A histidine in an exposed loop marks this site on an HTH marR-type domain-containing protein from Actinomycetes, with charged side chains and a pair of strand valines nearby. The binder is a 65-residue minibinder that faces it with two helices. All structures and binding outcomes here are computed, not measured.

Target: MRARLSTHDLSSTLRVAVARLSRRLRAEKEDDKLNDTQTSTLAFLVREGSGTIGRLSEHEHVKPPSMNRTVNHLEHAGYIERTAHADDGRKVVVVPTPSGRRLVEETRRRRDAWLHQRLNALSTDQRATLAEAAAILRELADS

Starting binder: SNEEIIAQLKAAKAEWKVKRDKLNAMIEASKSKKEAKRLLKKLVKDYSKYDSIYEKLMKKLRENQ

This is the structural model for those sequences.
Amino acid sequence: MRARLSTHDLSSTLRVAVARLSRRLRAEKEDDKLNDTQTSTLAFLVREGSGTIGRLSEHEHVKPPSMNRTVNHLEHAGYIERTAHADDGRKVVVVPTPSGRRLVEETRRRRDAWLHQRLNALSTDQRATLAEAAAILRELADS
Amino acid sequence: SNEEIIAQLKAAKAEWKVKRDKLNAMIEASKSKKEAKRLLKKLVKDYSKYDSIYEKLMKKLRENQ
């Protein structure tokens, strides 16, 4: 049994490893024309089904005028549609189009394929260790 | 209390997610653009109800701070 890393050393090592992997996965995009905010906004809409400018602004930590520009870009690109809020006619609800759903799914598929390829180069023991680590990481993020 | 408001937000979101998932599955299975548009209008209506509940509860949280 190997000697354990200190909690301090493990914390640092883990933070760096997760950050680097997360950044590499975000680089696997279908459309290079979308910036990070546009990509994140579209992914949120596909996952959540709909959103208002206010809710999207909260999610992305930007002010409503900035989010309106993001939504305009996505609309012109054909990835979302605007529709009227059923309870407040002054509000707009944004929904993803089939094209927008496909872009998010293709991006997810590229990221999954990239990671799958790297995992296949590992031993069975390494993959088992990563599976256990992933469960622990999920618990940490959810606490 | 703020804890009660947060619990109500979680419950409202969970209810919306159930409705969303059912409607999205029906939209995916639909065989015509006309039916898909009708279902999308219902999705927007159900989301609008959730958004209204969300705004009301978030306003209460802001007032408590």

Each mutant is made from the best binder so far, called the reference, and compared with it.

## Arg20Phe

Arg20, in binder helix 1, forms a salt bridge with target Glu48, hydrogen-bonds to the Arg47 backbone and rests against Gly49. Does Arg20Phe leave affinity intact?

Result: No, predicted affinity drops sharply. No reliable binding mode emerges, probably because phenylalanine can make neither polar interaction.

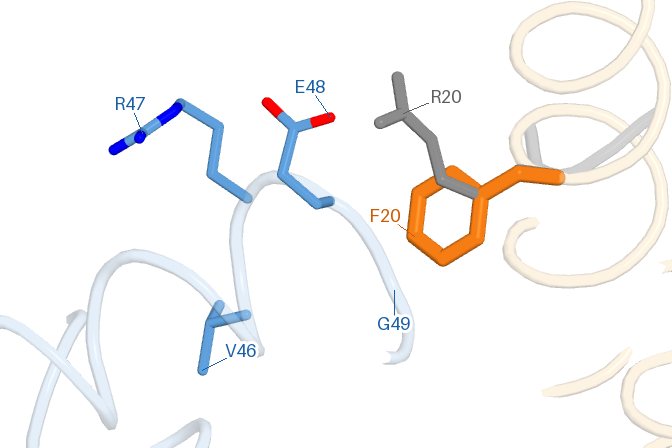
Arg20Phe overlaid on the reference pose, with the old side chain gray, the new one orange and target Val46 to Gly49 blue. Here and below, any dashes link polar atoms that lie close in one sampled model; a bond that most other predictions lack is treated as absent in the text.

## Tyr47Phe

Tyr47, in binder helix 2, lies against target Ser50, Gly51 and Val93 and hydrogen-bonds to the Thr52 backbone. Would Tyr47Phe be a step backward?

Result: No, the prediction is more like standing still, and tyrosine stays. The ring keeps its packing and touches Thr52, so the hydroxyl seems dispensable. Elsewhere, binder Asp51 gains packing against target His85, while binder Glu55 loses its salt bridge to target Arg55.

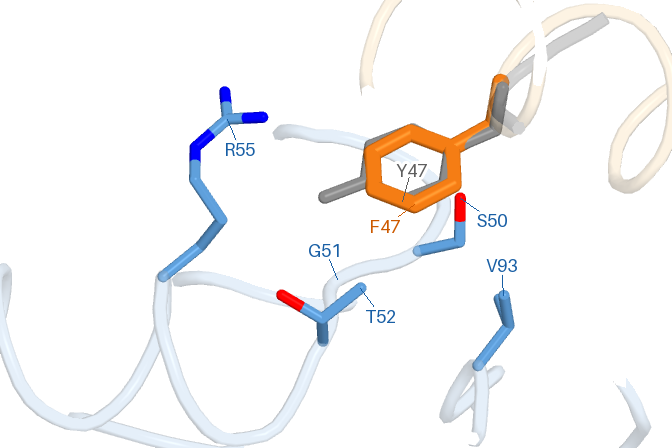
Tyr47Phe with target Ser50, Gly51, Thr52 and Val93.

## Trp16Thr

Trp16, in binder helix 1, hydrogen-bonds to the backbone of target Glu48. Is Trp16Thr good or bad for binding?

Result: Very bad, by prediction. The binder finds no convincing placement. Threonine is probably too short to reach where the indole NH did.

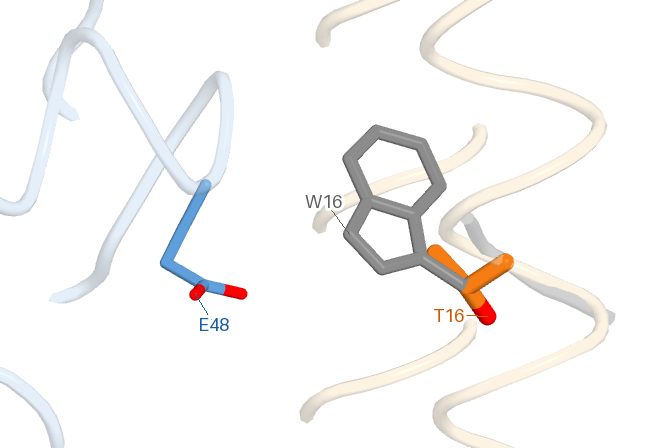
Trp16Thr overlaid on the reference pose beside target Glu48.

## Glu28Asp

Glu28, in binder helix 1, has no lasting contact with the target. Should the Glu28Asp mutant bind worse than the reference?

Result: No, it is predicted to bind better and becomes the reference. Asp28 forms a salt bridge with target Arg101, perhaps because the shorter side chain holds its charge in a better position. Binder Asp51 also gains packing against target His85, and binder Glu55 loses its bridge to target Arg55.

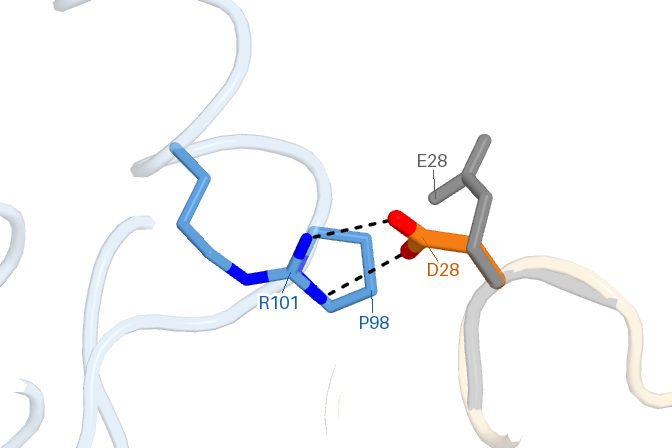
Glu28Asp near target Pro98 and Arg101, with the earlier binder overlaid on the new pose.

## Asp51Leu

Asp51, in binder helix 2, forms salt bridges with target Arg55 and Lys91, and both touches and hydrogen-bonds to His85. Does Asp51Leu improve complementarity at the interface?

Result: No, modelled binding worsens greatly. The complex becomes uncertain, likely because leucine puts hydrocarbon where two positive charges had a negative partner.

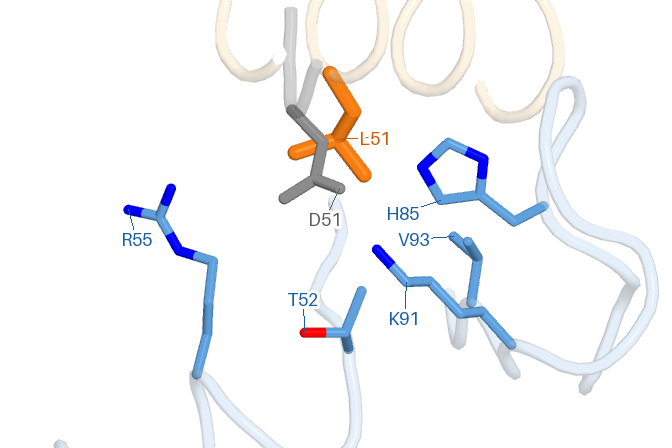
Asp51Leu with target Arg55, His85 and Lys91.

## Arg20Pro

In the current reference, binder Arg20 hydrogen-bonds to the target's Arg47 backbone and touches Gly49. Does Arg20Pro leave affinity intact?

Result: No, computed affinity falls steeply, with no dependable docking. Proline cannot supply that hydrogen bond and may also distort helix 1.

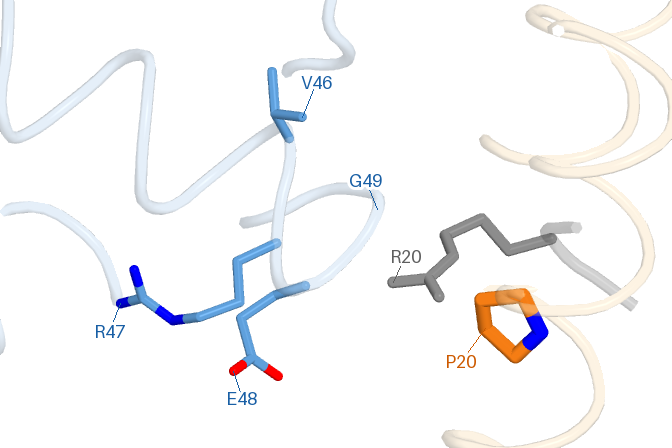
Arg20Pro with target Val46 to Gly49.

## Ser48Asn

Ser48, in binder helix 2, nestles against target loop residues His85 and Ala86 and hydrogen-bonds to the Ala86 backbone. Would Ser48Asn be a step backward?

Result: Yes, predicted binding is far worse. The binder has no clear placement, suggesting that asparagine, although polar, is too large for this close approach.

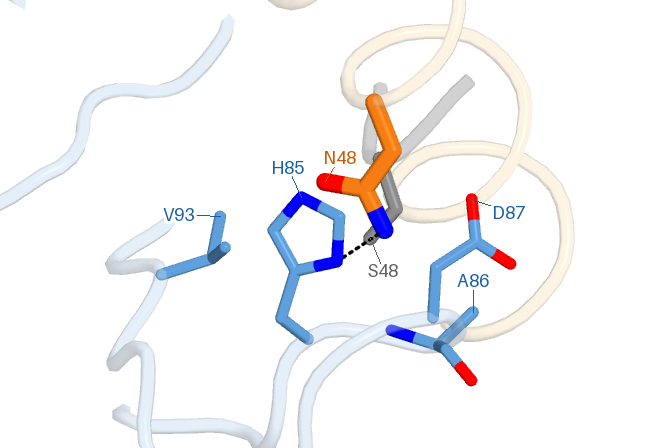
Ser48Asn with target His85, Ala86 and Asp87.

## Asp51Ile

Binder Asp51 engages target Arg55, His85 and Lys91 through its carboxylate. Is Asp51Ile good or bad for binding?

Result: Bad, by a wide computed margin. As with leucine, no trustworthy complex appears, which points to the lost charge and hydrogen bonding as the shared cause.

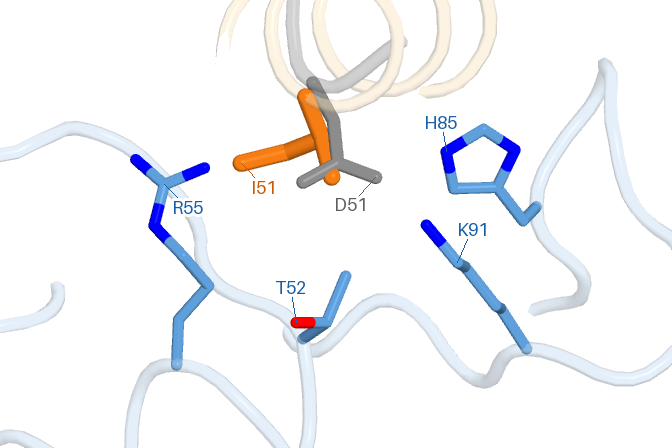
Asp51Ile overlaid on the reference pose among target Arg55, His85 and Lys91.

## Leu40Ala

Leu40, in binder helix 2, leans on Val95 in a target strand. Should the Leu40Ala mutant bind worse than the reference?

Result: Yes, it is expected to bind worse. Alanine makes no steady contact, its methyl group presumably falling short of this hydrophobic patch.

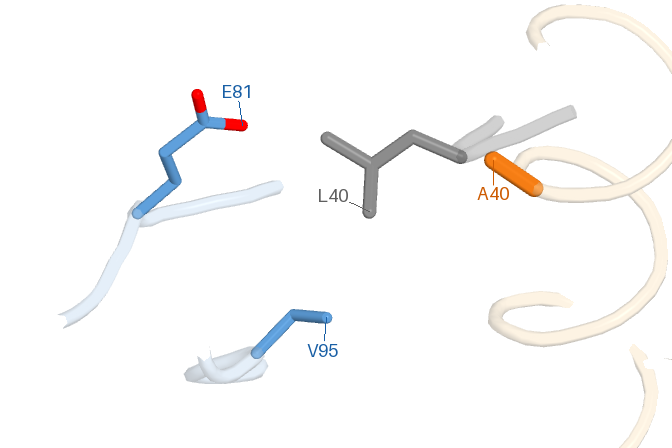
Leu40Ala with target Glu81 and Val95.

## Ser48Glu

Binder Ser48 sits against target His85 and bonds to the Ala86 backbone. Does Ser48Glu improve complementarity?

Result: No, predicted binding worsens severely, and the binder's position becomes uncertain. Glutamate probably crowds the loop, and nearby target Asp87 may repel it.

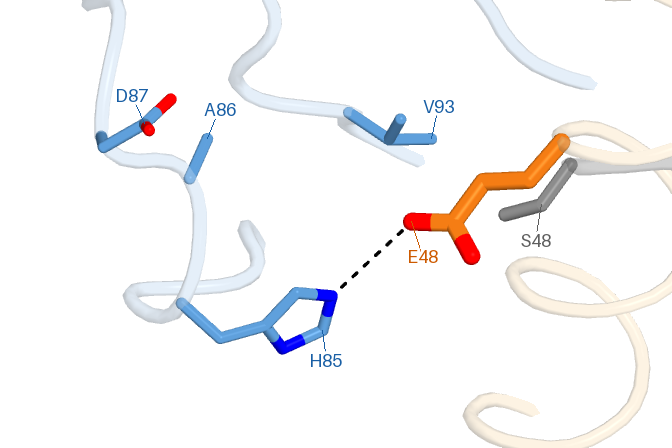
Ser48Glu with target His85, Ala86 and Asp87.

## Lys17Leu

Lys17, in binder helix 1, only grazes target Arg47 and Glu48. Does Lys17Leu leave affinity unchanged?

Result: No, predicted affinity actually increases, and this mutant, which retains Asp28, becomes the reference. Leu17 grazes the same residues, while binder Arg20 gains a hydrogen bond to the target's Val46 backbone. Leucine's own contacts do not explain the gain, though it may steady the helix.

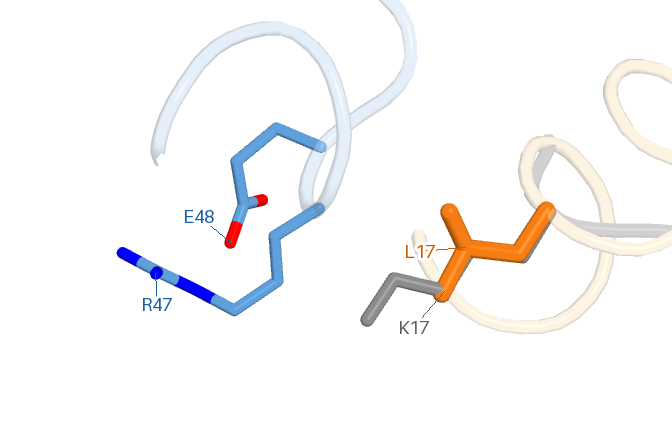
Lys17Leu with target Arg47 and Glu48.

## Asn24Tyr

Asn24, in binder helix 1, rests against target Arg101. Would Asn24Tyr be a step backward?

Result: Yes, modelled binding worsens. Tyrosine keeps that contact and adds a hydrogen bond to the target's Gly49 backbone, while binder Lys45 meets target Ala86. These added contacts leave the decline unexplained.

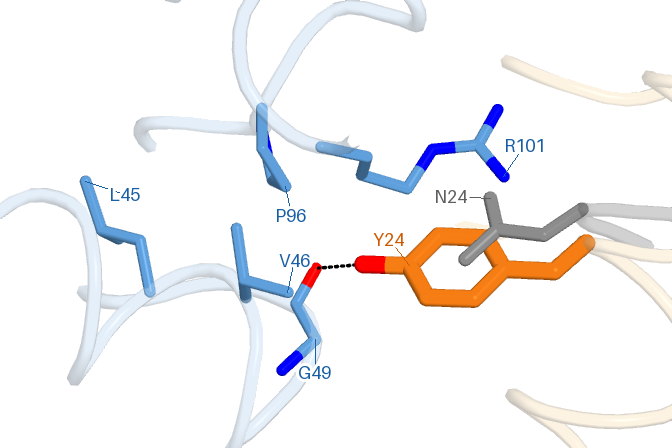
Asn24Tyr with target Val46, Gly49 and Arg101.

## Lys49Gln

Lys49, in binder helix 2, just brushes target Asp87. Is Lys49Gln good or bad for binding?

Result: Neither, by prediction, so the reference stands. Glutamine's contact is equally faint, suggesting that the positive charge contributes little here.

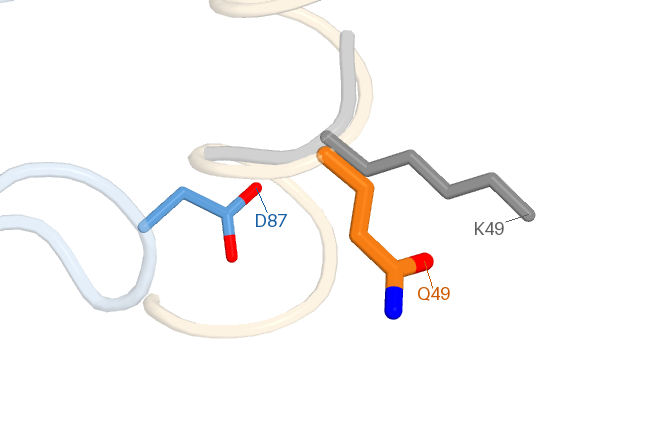
Lys49Gln with target Asp87.

## Trp16Leu

Binder Trp16 now lies against target Gly49 as well as bonding to the Glu48 backbone. Should the Trp16Leu mutant bind worse than the reference?

Result: Yes, it is predicted to bind far worse, with no credible docking. Like threonine, leucine lacks the indole's broad face and well-placed NH, so hydrophobicity alone seems insufficient.

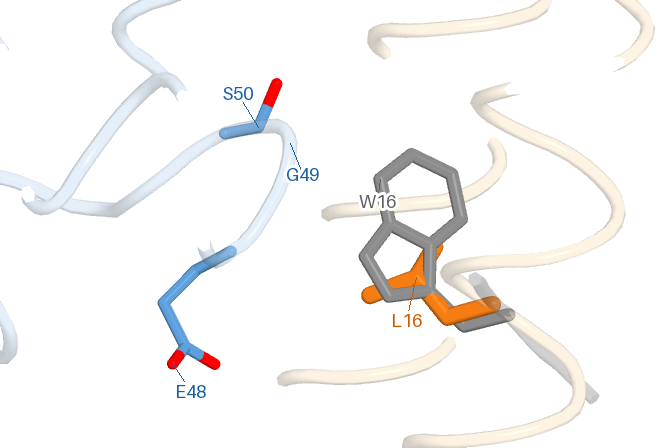
Trp16Leu overlaid on the reference pose beside target Glu48, Gly49 and Ser50.

## Asp28Ala

Binder Asp28 pairs its charge with target Arg101. Does Asp28Ala improve complementarity?

Result: No, computed binding is much weaker. Alanine has no steady partner, and three other binder contacts disappear: Arg20 with target Val46, Asn24 with target Arg101, and Leu40 with target Val95. The salt bridge may therefore help seat the surrounding interface.

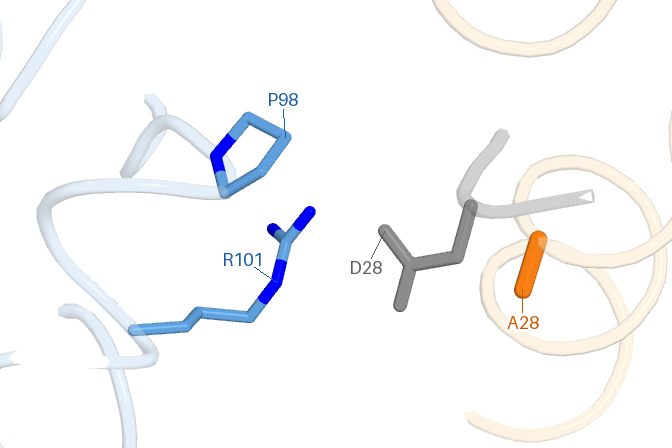
Asp28Ala with target Pro98 and Arg101.

## Ile27Tyr

Ile27, in binder helix 1, scarcely reaches target Pro98 and Arg101. Does Ile27Tyr leave affinity intact?

Result: Yes, predicted affinity is about the same, and the swap is not kept. Tyrosine settles against Pro98, but binder Arg20 loses its hydrogen bond to the target's Arg47 backbone. The two effects may cancel.

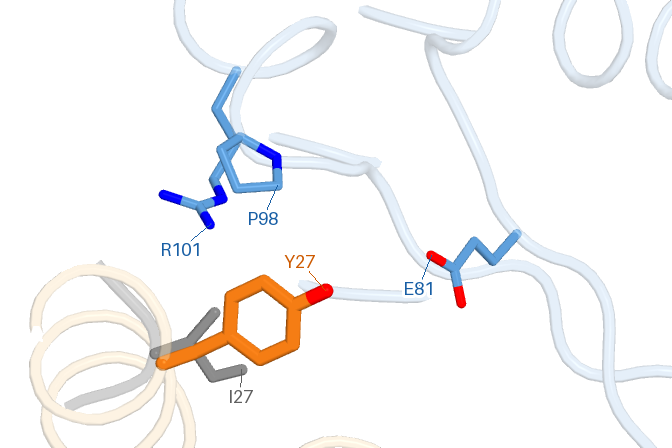
Ile27Tyr with target Glu81, Pro98 and Arg101.

## Ser48Thr

Binder Ser48 fits against target His85 and Ala86, bonding to the latter's backbone. Would Ser48Thr be a step backward?

Result: Yes, predicted binding worsens greatly. Threonine keeps those contacts and also touches target Asp87, but binder Asp51 loses its packing against target His85. Even one extra methyl group may disturb the fit at this loop.

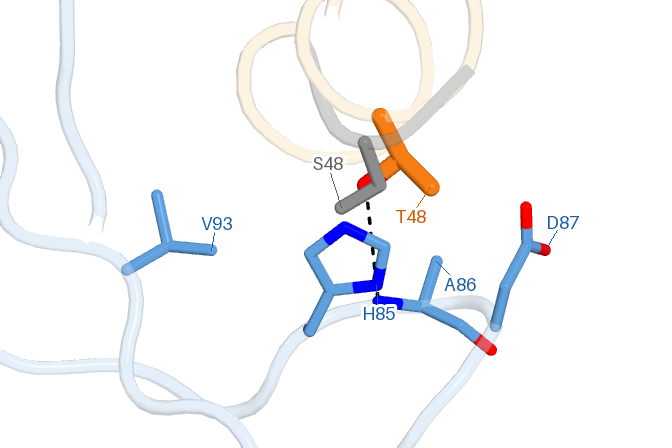
Ser48Thr with target His85, Ala86 and Asp87.

## Ser48His

The reference still presents Ser48 to target His85 and Ala86. Is Ser48His good or bad for binding?

Result: Bad, with a large predicted loss and no well-defined complex. Every replacement tried here is bigger than serine, making crowding the likeliest common explanation.

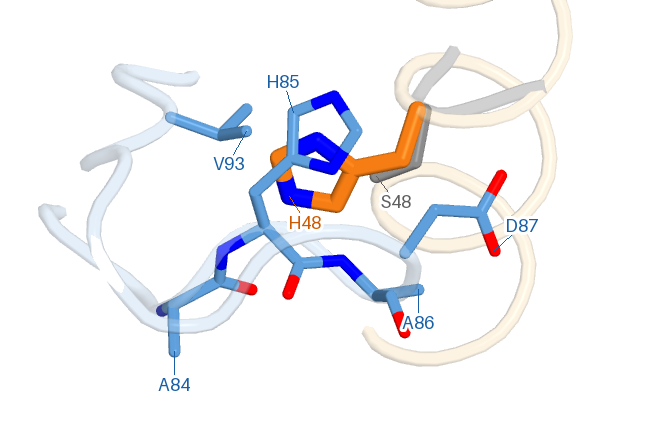
Ser48His overlaid on the reference pose beside target Ala84 to Asp87.

## What this target wants

The best design carries Lys17Leu/Glu28Asp and is predicted to bind far better than the start, with a confidently modelled interface.

Final binder: SNEEIIAQLKAAKAEWLVKRDKLNAMIDASKSKKEAKRLLKKLVKDYSKYDSIYEKLMKKLRENQ

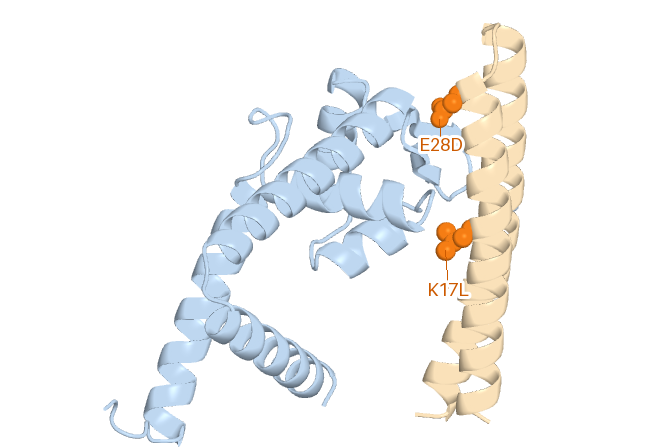
The final complex, with the target pale blue, the binder pale orange and the Lys17Leu/Glu28Asp side chains as orange spheres.

On binder helix 1, the predictions favor long hydrogen-bond donors, Trp16 and Arg20, that reach the target backbone from Val46 to Glu48. They also favor a short acid at position 28, facing target Arg101, and leucine over lysine at 17.

On helix 2, they favor hydrophobic Leu40 against target Val95, small Ser48 against the target's His85 loop, and acidic Asp51 between target Arg55 and Lys91. Either tyrosine or phenylalanine serves at binder position 47, and the swaps tried at peripheral positions 27 and 49 make little difference.

The predictions argue against enlarging binder Ser48, replacing Trp16 or Arg20, removing either key aspartate's charge, trimming Leu40 to alanine, or putting tyrosine at position 24.